The target is a UbiC transcription regulator-associated domain-containing protein from an unclassified member of the Caudoviricetes, possibly represented here by a single domain. Its binding site combines an exposed strand edge, the adjoining sheet face and a helix bearing both nonpolar and charged side chains.

Target sequence: MPTIIYSELLKKAVRSQIMIEIPEPVITDLKIEKIGITKDNIILARYSYYDEQNNYYSKTYKVGEITNE

The starting design is a 92-residue minibinder that pairs its first strand with that edge and lays helices against the surfaces on either side.

Starting sequence: MPKKPLSLDELFDRQSTIQFDLDEEKGEVKVTMPKGARKQVRAFNKQMAKILKKNLKKAKKKGKKKLEKELEELAELFAENPEAFVFYFVNP

Modelled complex:
């Protein structure tokens, strides 16, 4: 089983959440570059995109927290 | 005793115990995972399944049918496969 398949599922899951929470669907090609889990069980994602003027943006986004275990 | 909270960037860079480097530009996928992190990875997978179910409800409320369909498929895959987010790499 190729490990790349699991990384694509993870990217789709995080991208879908960001697209729900972003108020405009103007960002249609944002990329998930890194996902991290902190020692306090906070799930973070770093995503990037280019605007219409080719300016680069990179942001870190809180996906959620690992609770209950 | 109030302390200035860390930014999300600082939390990510300074306090992450597990990182999935998904940078497609280099054509590489790297996972940084310390020894003993398997329990945290399994808990992460279970939490992502919960988050997907919550996001499915949000997508339904906002009428985003394409995202709703995608989230239903993802939620089923992650619920049936507790290792779905686990990614093992042999780094050179």
């Amino acid at each position: 089983m190729p490990t790349i398949i699991y990384s694509e599922l993870l990217k789709k899951a995080v991208r879908s959440q960001i697209m729900i929470e972003i108020p405009e669907p103007v960002i249609t090609d944002l990329k998930i570059e890194k996902i991290g889990i902190t020692k306090d069980n906070i799930i973070l994602a770093r995503y990037s995109y280019y605007d219409e003027q080719n300016n680069y943006y990179s942001k870190t986004y809180k996906v959620g927290e690992i609770t209950n275990e | 005793m109030p302390k200035k909270p860390l930014s999300l960037d600082e939390l990510f860079d300074r306090q992450s115990t597990i990182q999935f480097d998904l940078d497609e530009e280099k054509g590489e996928v790297k996972v940084t995972m310390p020894k003993g992190a398997r329990k945290q990875v399994r808990a992460f997978n279970k939490q992502m399944a919960k988050i997907l179910k919550k996001n499915l409800k949000k997508a339904k409320k906002k009428g985003k049918k394409k995202l709703e369909k995608e989230l239903e498929e993802l939620a089923e895959l992650f619920a049936e496969n507790p290792e779905a987010f686990v990614f093992y790499f042999v780094n050179p």

All structures and effects on binding described here come from computation, not experiment. Each variant is built from and compared with the reference, the best design so far. Changes always refer to binder residues.

## Variant 1

Leu8Asp + Leu71Phe scores below the starting design. In the binder's first helix, Leu8 lies against target Thr60, Tyr61 and Lys62, whereas the charged aspartate meets Lys59 instead. Nearby, binder Asp9 loses its hydrogen bond to target Thr60. In the third helix, Phe71 extends a contact with target Ser16 to Gln17 and Ile20. The disturbed first helix may outweigh that gain, though neither change is tested alone.

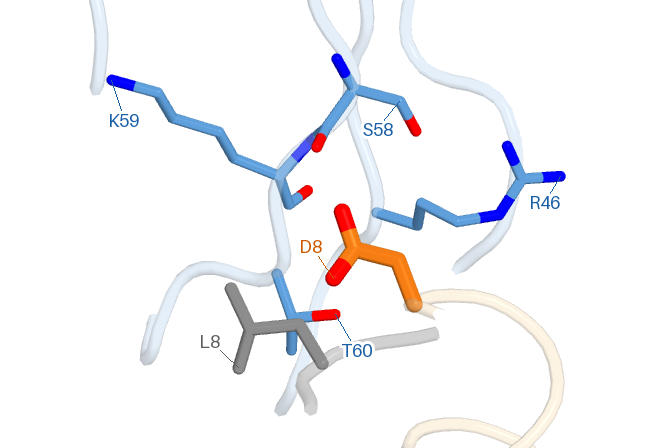
Leu8Asp near target Lys59 and Thr60, with the old binder laid onto the new pose, the old side chain gray, the new one orange and target residues blue. Only one of the repeated predictions is pictured each time, with dashes for its possible hydrogen bonds; the description keeps to bonds found in a majority of the models.

## Variant 2

Phe12Leu + Leu22Phe + Tyr88Phe is superior by the score and becomes the reference. Leu12 keeps most of the phenylalanine's footprint on the target sheet, including Leu44 and Arg46. On the binder's pairing strand, Phe22 retains target Lys11 and Ile35 while spreading onto Ser7, Ile32 and Glu33. In the fourth helix, Phe88 settles against target Thr3, which tyrosine only grazes. Fuller packing between the target's helix and strand is a plausible benefit, but the credit belongs to the combination.

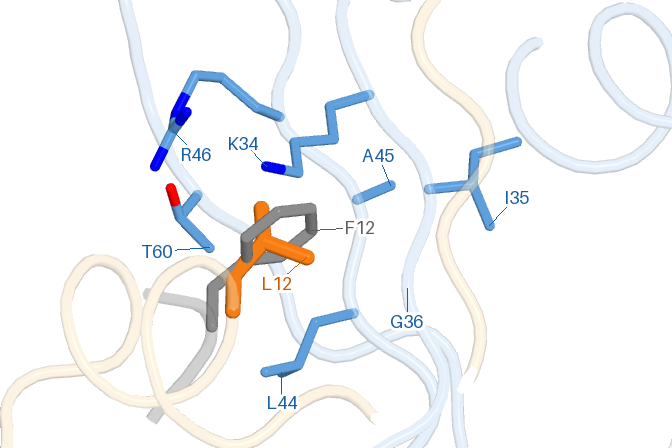
Phe12Leu among target Lys34, Gly36, Leu44, Arg46 and Thr60.

## Variant 3

Leu12Glu + Phe88Leu scores about level with the reference and is not kept. Glutamate only skims target Lys34, Leu44, Arg46 and Thr60, where leucine sits closely, and forms no salt bridge despite the positive charges nearby. Leu88 reaches beyond target Thr3 to Tyr6 and Ser7. The loss and gain may offset each other.

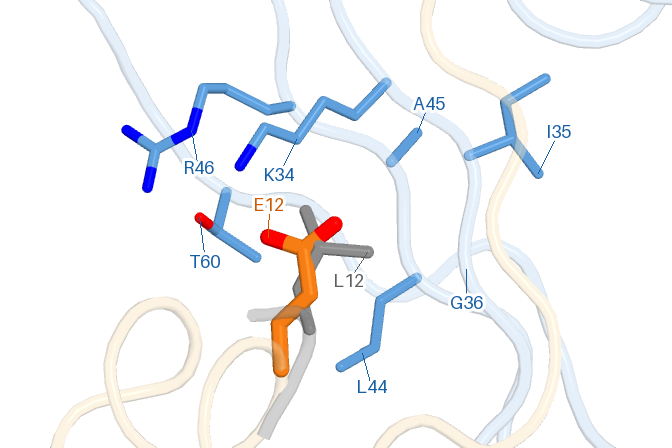
Leu12Glu with target Lys34, Leu44, Arg46 and Thr60.

## Variant 4

Leu11Lys + Lys58Ala + Leu71Ala leaves the score essentially unchanged, so the reference stays. Binder position 11 is peripheral with either side chain. In the second helix, Ala58 gives up a salt bridge to target Glu21 and most of its contact with Ile20, while Ala71 retreats from target Ser16. These interactions appear dispensable in this combination, perhaps partly because water competes well for surface charges.

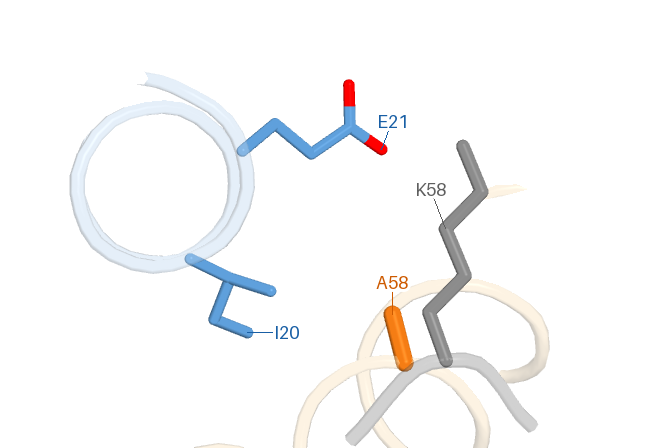
Lys58Ala beside target Ile20 and Glu21.

## Variant 5

Gln19Thr + Leu71Phe scores above the reference, and both changes are carried forward. On the pairing strand, Thr19 still touches target Lys34 but lacks glutamine's hydrogen bond to it. Phe71 spans target Ser16, Gln17 and Ile20, where leucine reaches only Ser16, and binder Glu70 gains a hydrogen bond to that serine. Threonine's preference for strands and the ring's wider coverage could both help. Leu71Phe also appears in the inferior first variant, so its companion change or background matters.

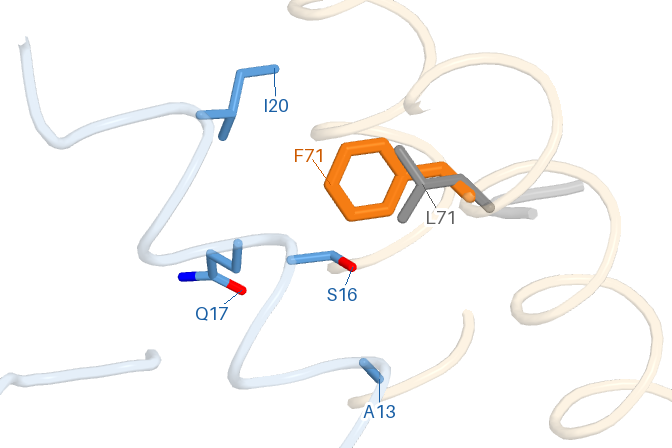
Leu71Phe with target Ala13, Ser16, Gln17 and Ile20.

## Variant 6

With Ala43Leu + Gln47Ser, the score hardly moves and the reference stands. In the binder's second helix, Gln47 hydrogen-bonds to target Glu65 and Thr67 and rests against Ile66. The shorter serine keeps only the bond to the Thr67 backbone, while Leu43 picks up target Asn68. Either the new contact compensates, or this polar network near the target's end contributes little.

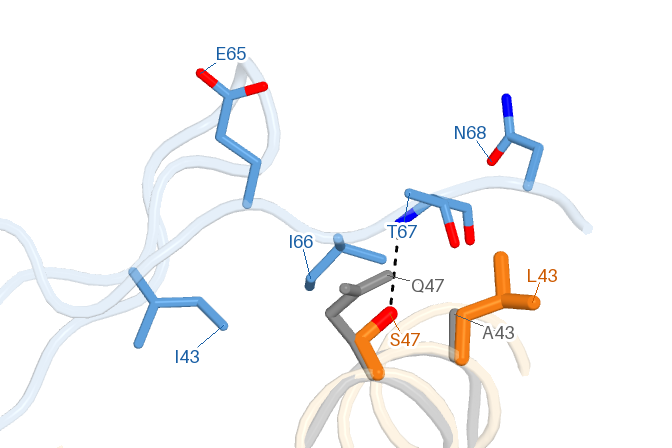
Ala43Leu + Gln47Ser near target Glu65, Ile66, Thr67 and Asn68.

## Variant 7

Thr17Pro + Glu24Asp roughly ties with the reference and is set aside. Proline has neither a backbone NH nor a hydroxyl, and Thr17's hydrogen bonds to target Ile37 disappear as the ring lies against Thr38 and Lys39. In a binder loop, Asp24 preserves the salt bridge to target Lys11. This end of the pairing strand seems able to exchange hydrogen bonding for packing.

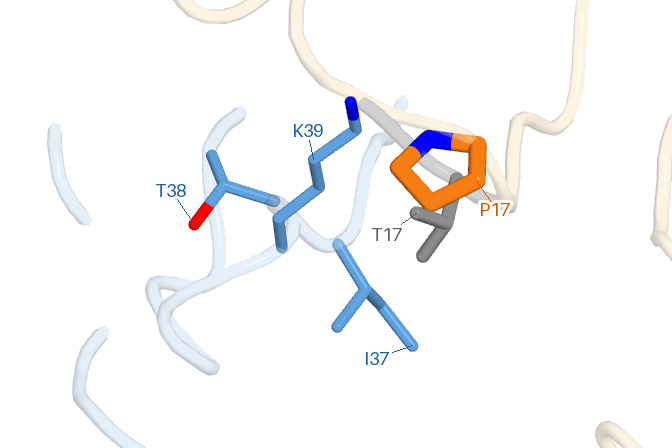
Thr17Pro beside target Ile37, Thr38 and Lys39.

## Variant 8

Leu8Ile + Phe22Ile is inferior by the score. Ile8 touches more of the target than leucine does, adding Leu44, Tyr61 and Lys62. Ile22 maintains the backbone pairing with target Glu33 but loses the ring's packing against that residue and Ser7. A smaller, branched side chain probably fills this space less well, and extra contacts elsewhere need not make up for it.

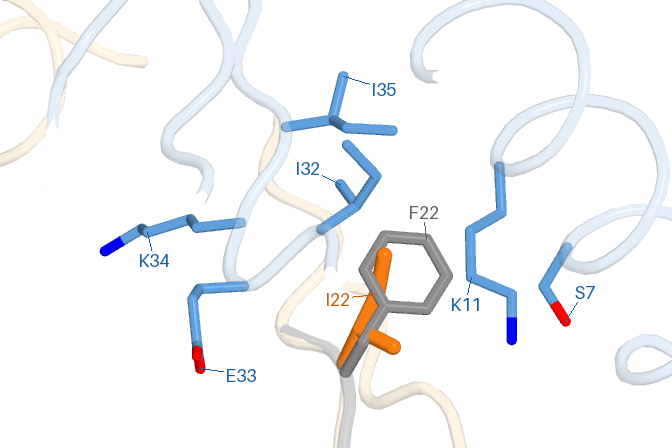
Phe22Ile among target Ser7, Lys11, Ile32, Glu33 and Ile35.

## Variant 9

Leu8Asp + Thr17Pro + Gln40Arg scores on a par with the reference, which is retained. Asp8 stays on target Thr60 this time and adds Leu44, while Pro17 again forfeits the hydrogen bonds to target Ile37. In the second helix, Arg40 loses glutamine's packing against Ile37 but still bonds to target Asn41 and the Thr38 backbone. One long hydrogen-bond donor can apparently stand in for another.

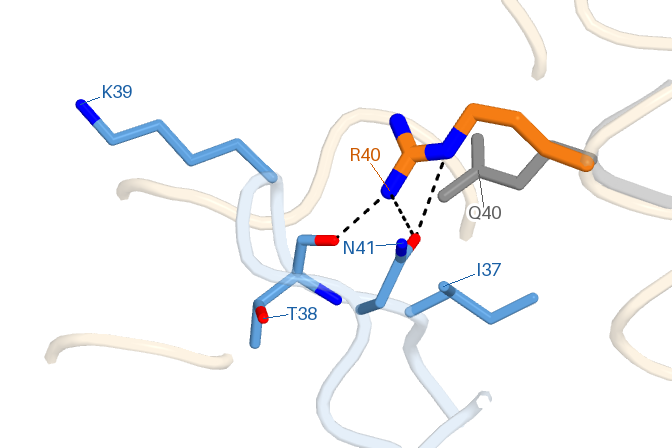
Gln40Arg with target Ile37, Thr38 and Asn41.

## Variant 10

Thr17Ser + Phe22Leu + Gln40Thr scores far below the reference. Ser17 keeps the hydrogen bonds to target Ile37 but lets go of Lys39, and Leu22 no longer reaches target Ser7. Thr40 makes only glancing contacts, without glutamine's bonds to target Thr38 and Asn41. Set beside the tolerated arginine, this suggests that position 40 needs length as well as polarity, although every side chain changed here shrinks and may share the cost.

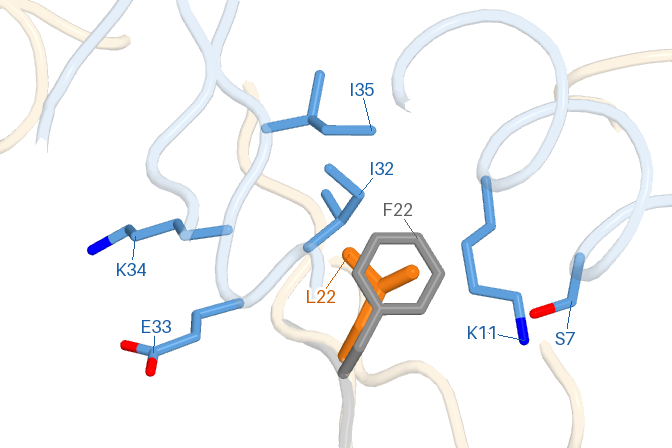
Phe22Leu with target Ser7, Lys11, Ile32 and Ile35.

## Variant 11

By the score, Leu11Asp + Thr19Trp is greatly inferior. Asp11 loses leucine's faint contact with target Thr38 and Leu44, while Trp19 touches target Lys34 just as threonine does. Binder Leu12 also parts from target Thr60. These modest shifts do not explain so large a drop.

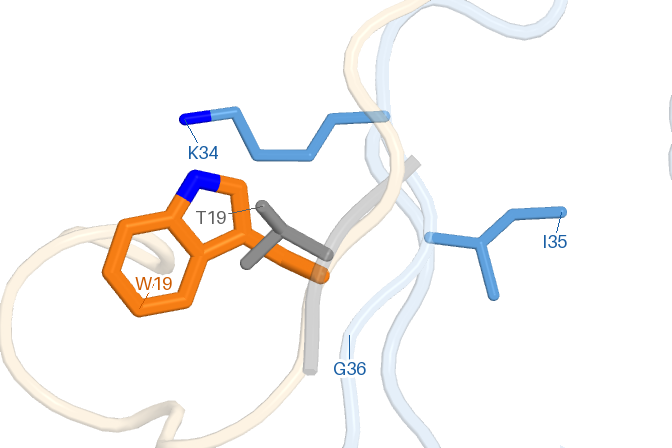
Thr19Trp beside target Lys34, Ile35 and Gly36.

## Variant 12

Phe20Tyr + Phe22Val + Gln40Phe puts the score far below that of the reference. The strand's backbone pairing survives, but Tyr20 loses target Tyr6, and Val22 loses target Ser7, Ile32 and Ile35. Phe40 cannot supply glutamine's hydrogen bonds and finds no lasting partner. The likely lesson is that backbone pairing is insufficient once the surrounding packing and polar contacts weaken together.

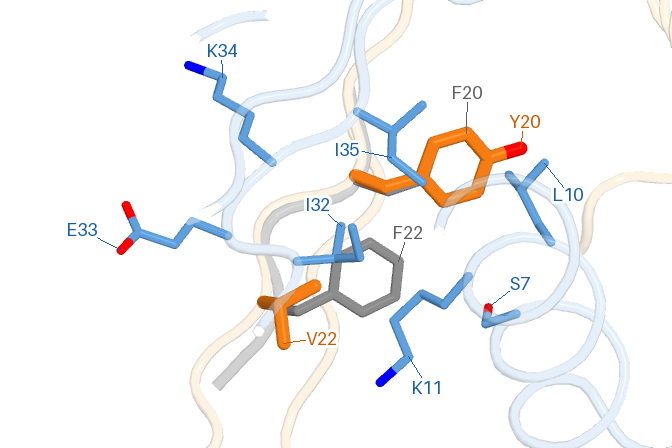
Phe20Tyr + Phe22Val near target Ser7, Leu10, Lys11, Ile32 and Ile35.

## Variant 13

Phe22Ile + Phe85Trp scores below the reference. Ile22 again sheds the packing against target Ser7 and Glu33. In the fourth helix, Trp85 keeps target Tyr6 and adds Leu9. Isoleucine at 22 has now accompanied a decline with different partner changes, which strengthens the inference that the phenylalanine ring matters.

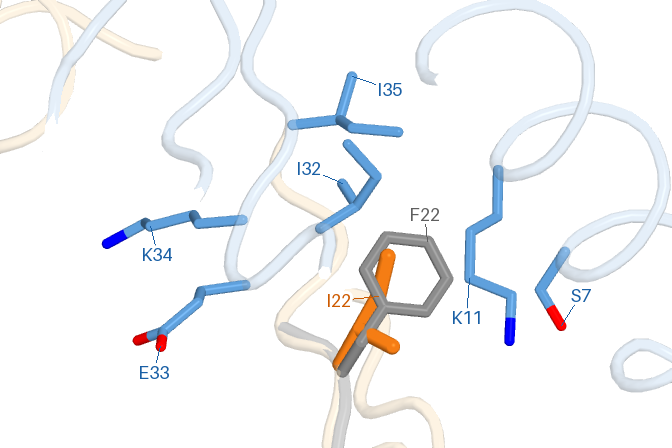
Phe22Ile with target Ser7, Lys11, Glu33 and Ile35.

## Variant 14

Phe20Ile + Asp21Ser + Lys62Pro proves inferior by the score. Ile20 keeps its backbone bond but loses the ring's contacts with target Tyr6, Leu10 and Ile35. Neutral Ser21 cannot maintain the salt bridge to target Lys34. Pro62 drops a hydrogen bond to the backbone of target Ile20 and may distort the end of the binder's second helix. Any of these losses could contribute.

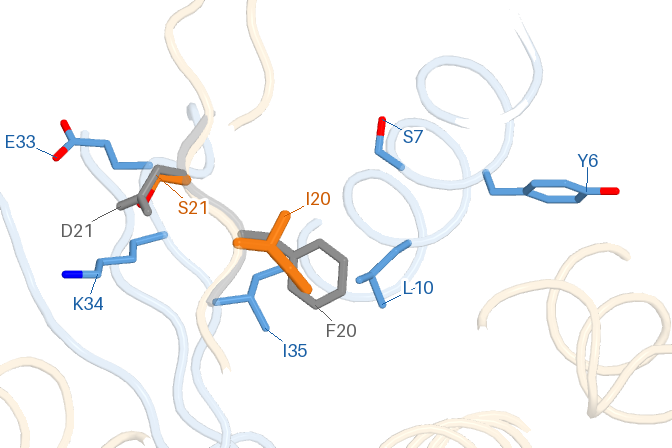
Phe20Ile + Asp21Ser among target Tyr6, Leu10, Lys34 and Ile35.

## Variant 15

Glu24Asp + Gln40Arg + Ala43Leu makes no appreciable difference to the score and is not adopted. Asp24 holds the salt bridge to target Lys11, though it sits near the like-charged target Glu8. Arg40 again preserves the bonds to target Thr38 and Asn41, and Leu43 merely brushes target Ile66 and Asn68. Retaining the main polar links may be why little changes.

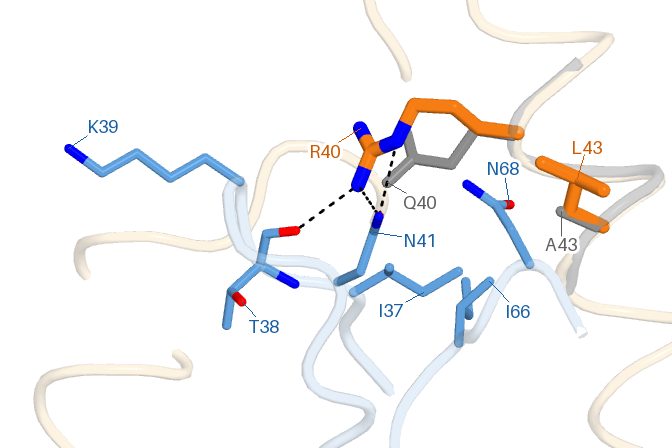
Gln40Arg + Ala43Leu near target Thr38, Asn41, Ile66 and Asn68.

## Variant 16

For Glu70Asp + Phe71Tyr, the score falls below that of the reference. The shorter Asp70 keeps the salt bridge to target Lys12 but loses the hydrogen bond to Ser16. Tyr71 bonds to the target backbone at Ser16 and Gln17, while giving up packing against Gln17 and Ile20. New hydrogen bonds must repay the cost of shedding water, and these may not cover the lost contacts.

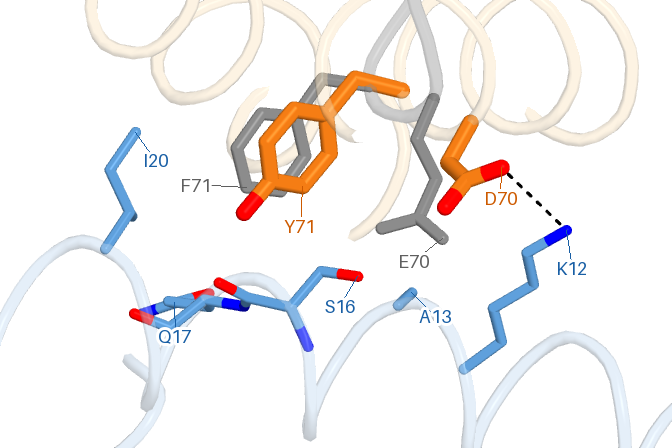
Glu70Asp + Phe71Tyr with target Lys12, Ser16, Gln17 and Ile20.

## Variant 17

Ile18Trp + Asn55Ile is inferior by the score, and by a wide margin. Trp18 keeps the pairing and packing with target Ile37, but binder Gln40 loses its contact with that residue and its bond to target Thr38, suggesting crowding by the indole. In the second helix, Ile55 trades a hydrogen bond to target Gln17 for nonpolar contact with Ala13. The two effects cannot be separated.

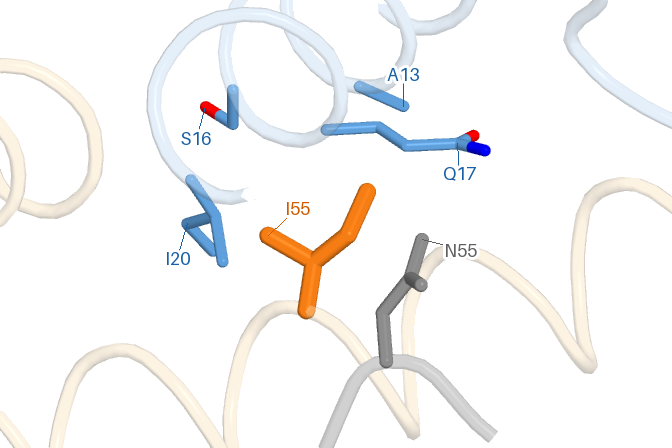
Asn55Ile beside target Ala13, Ser16, Gln17 and Ile20.

## Variant 18

Leu8Tyr + Asp9Gln + Ser16Val scores far below the reference. Tyr8 adds target Leu44, and Val16, in a loop, settles against target Gly36. However, Gln9 replaces the salt bridge to target Arg46 with a hydrogen bond and loses the bond to Thr60. Binder Asp13 also loses its salt bridges to target Lys34 and Arg46. The breakdown of this charged network plausibly outweighs the added packing.

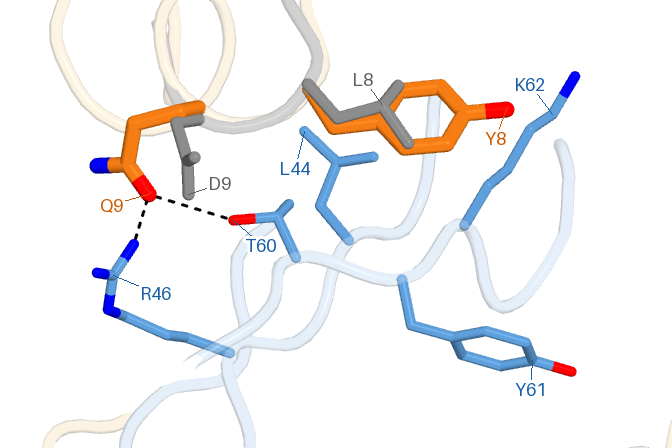
Leu8Tyr + Asp9Gln near target Leu44, Arg46 and Thr60.

## What the target wants from a binder

The best design is variant 5, which carries Phe12Leu + Gln19Thr + Leu22Phe + Leu71Phe + Tyr88Phe. It scores far above the starting design, and its interface is predicted with confidence.

Final sequence: MPKKPLSLDELLDRQSTITFDFDEEKGEVKVTMPKGARKQVRAFNKQMAKILKKNLKKAKKKGKKKLEKEFEELAELFAENPEAFVFFFVNP

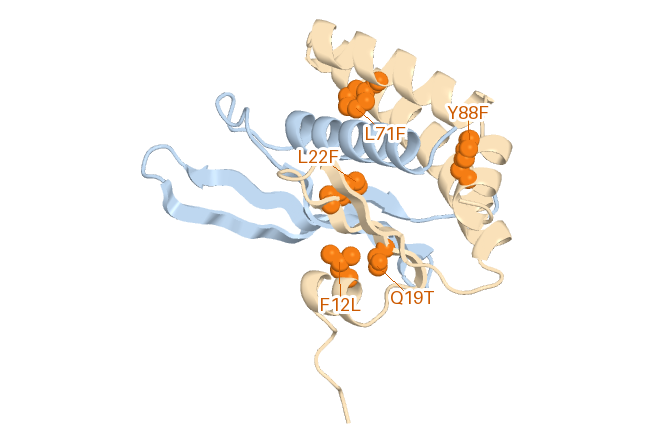
The final complex, with the target pale blue, the binder pale orange and side chains that differ from the start shown as orange spheres.

The predictions favor a binder strand paired with target Glu33, Ile35 and Ile37 and supported by aromatic side chains. Binder Phe22, which bridges the target's helix and strand, has the strongest support, since every variant replacing it with something smaller scores lower. Binder Phe20 appears to serve similarly against target Tyr6, Leu10 and Ile35.

On the sheet face, the favored arrangement is a nonpolar Leu12 with acidic Asp9, Asp13 and Asp21 opposite target Arg46 and Lys34. Binder position 40 suits a long donor, glutamine or arginine, that reaches target Thr38 and Asn41. Along the target helix, the best design combines hydrogen bonds from binder Asn55 and Glu70 with packing from Phe71, while binder Phe88 covers the target's amino terminus. Binder positions 24, 43, 47 and 58 look more permissive.

Because changes come in groups, these preferences remain inferences. Within that limit, the predictions argue against shrinking the binder's rings at 20 and 22, placing tryptophan at 18 or 19, neutralizing Asp9, or using a short or nonpolar side chain at 40. Extra contacts at the margins are not expected to restore binding lost at these positions.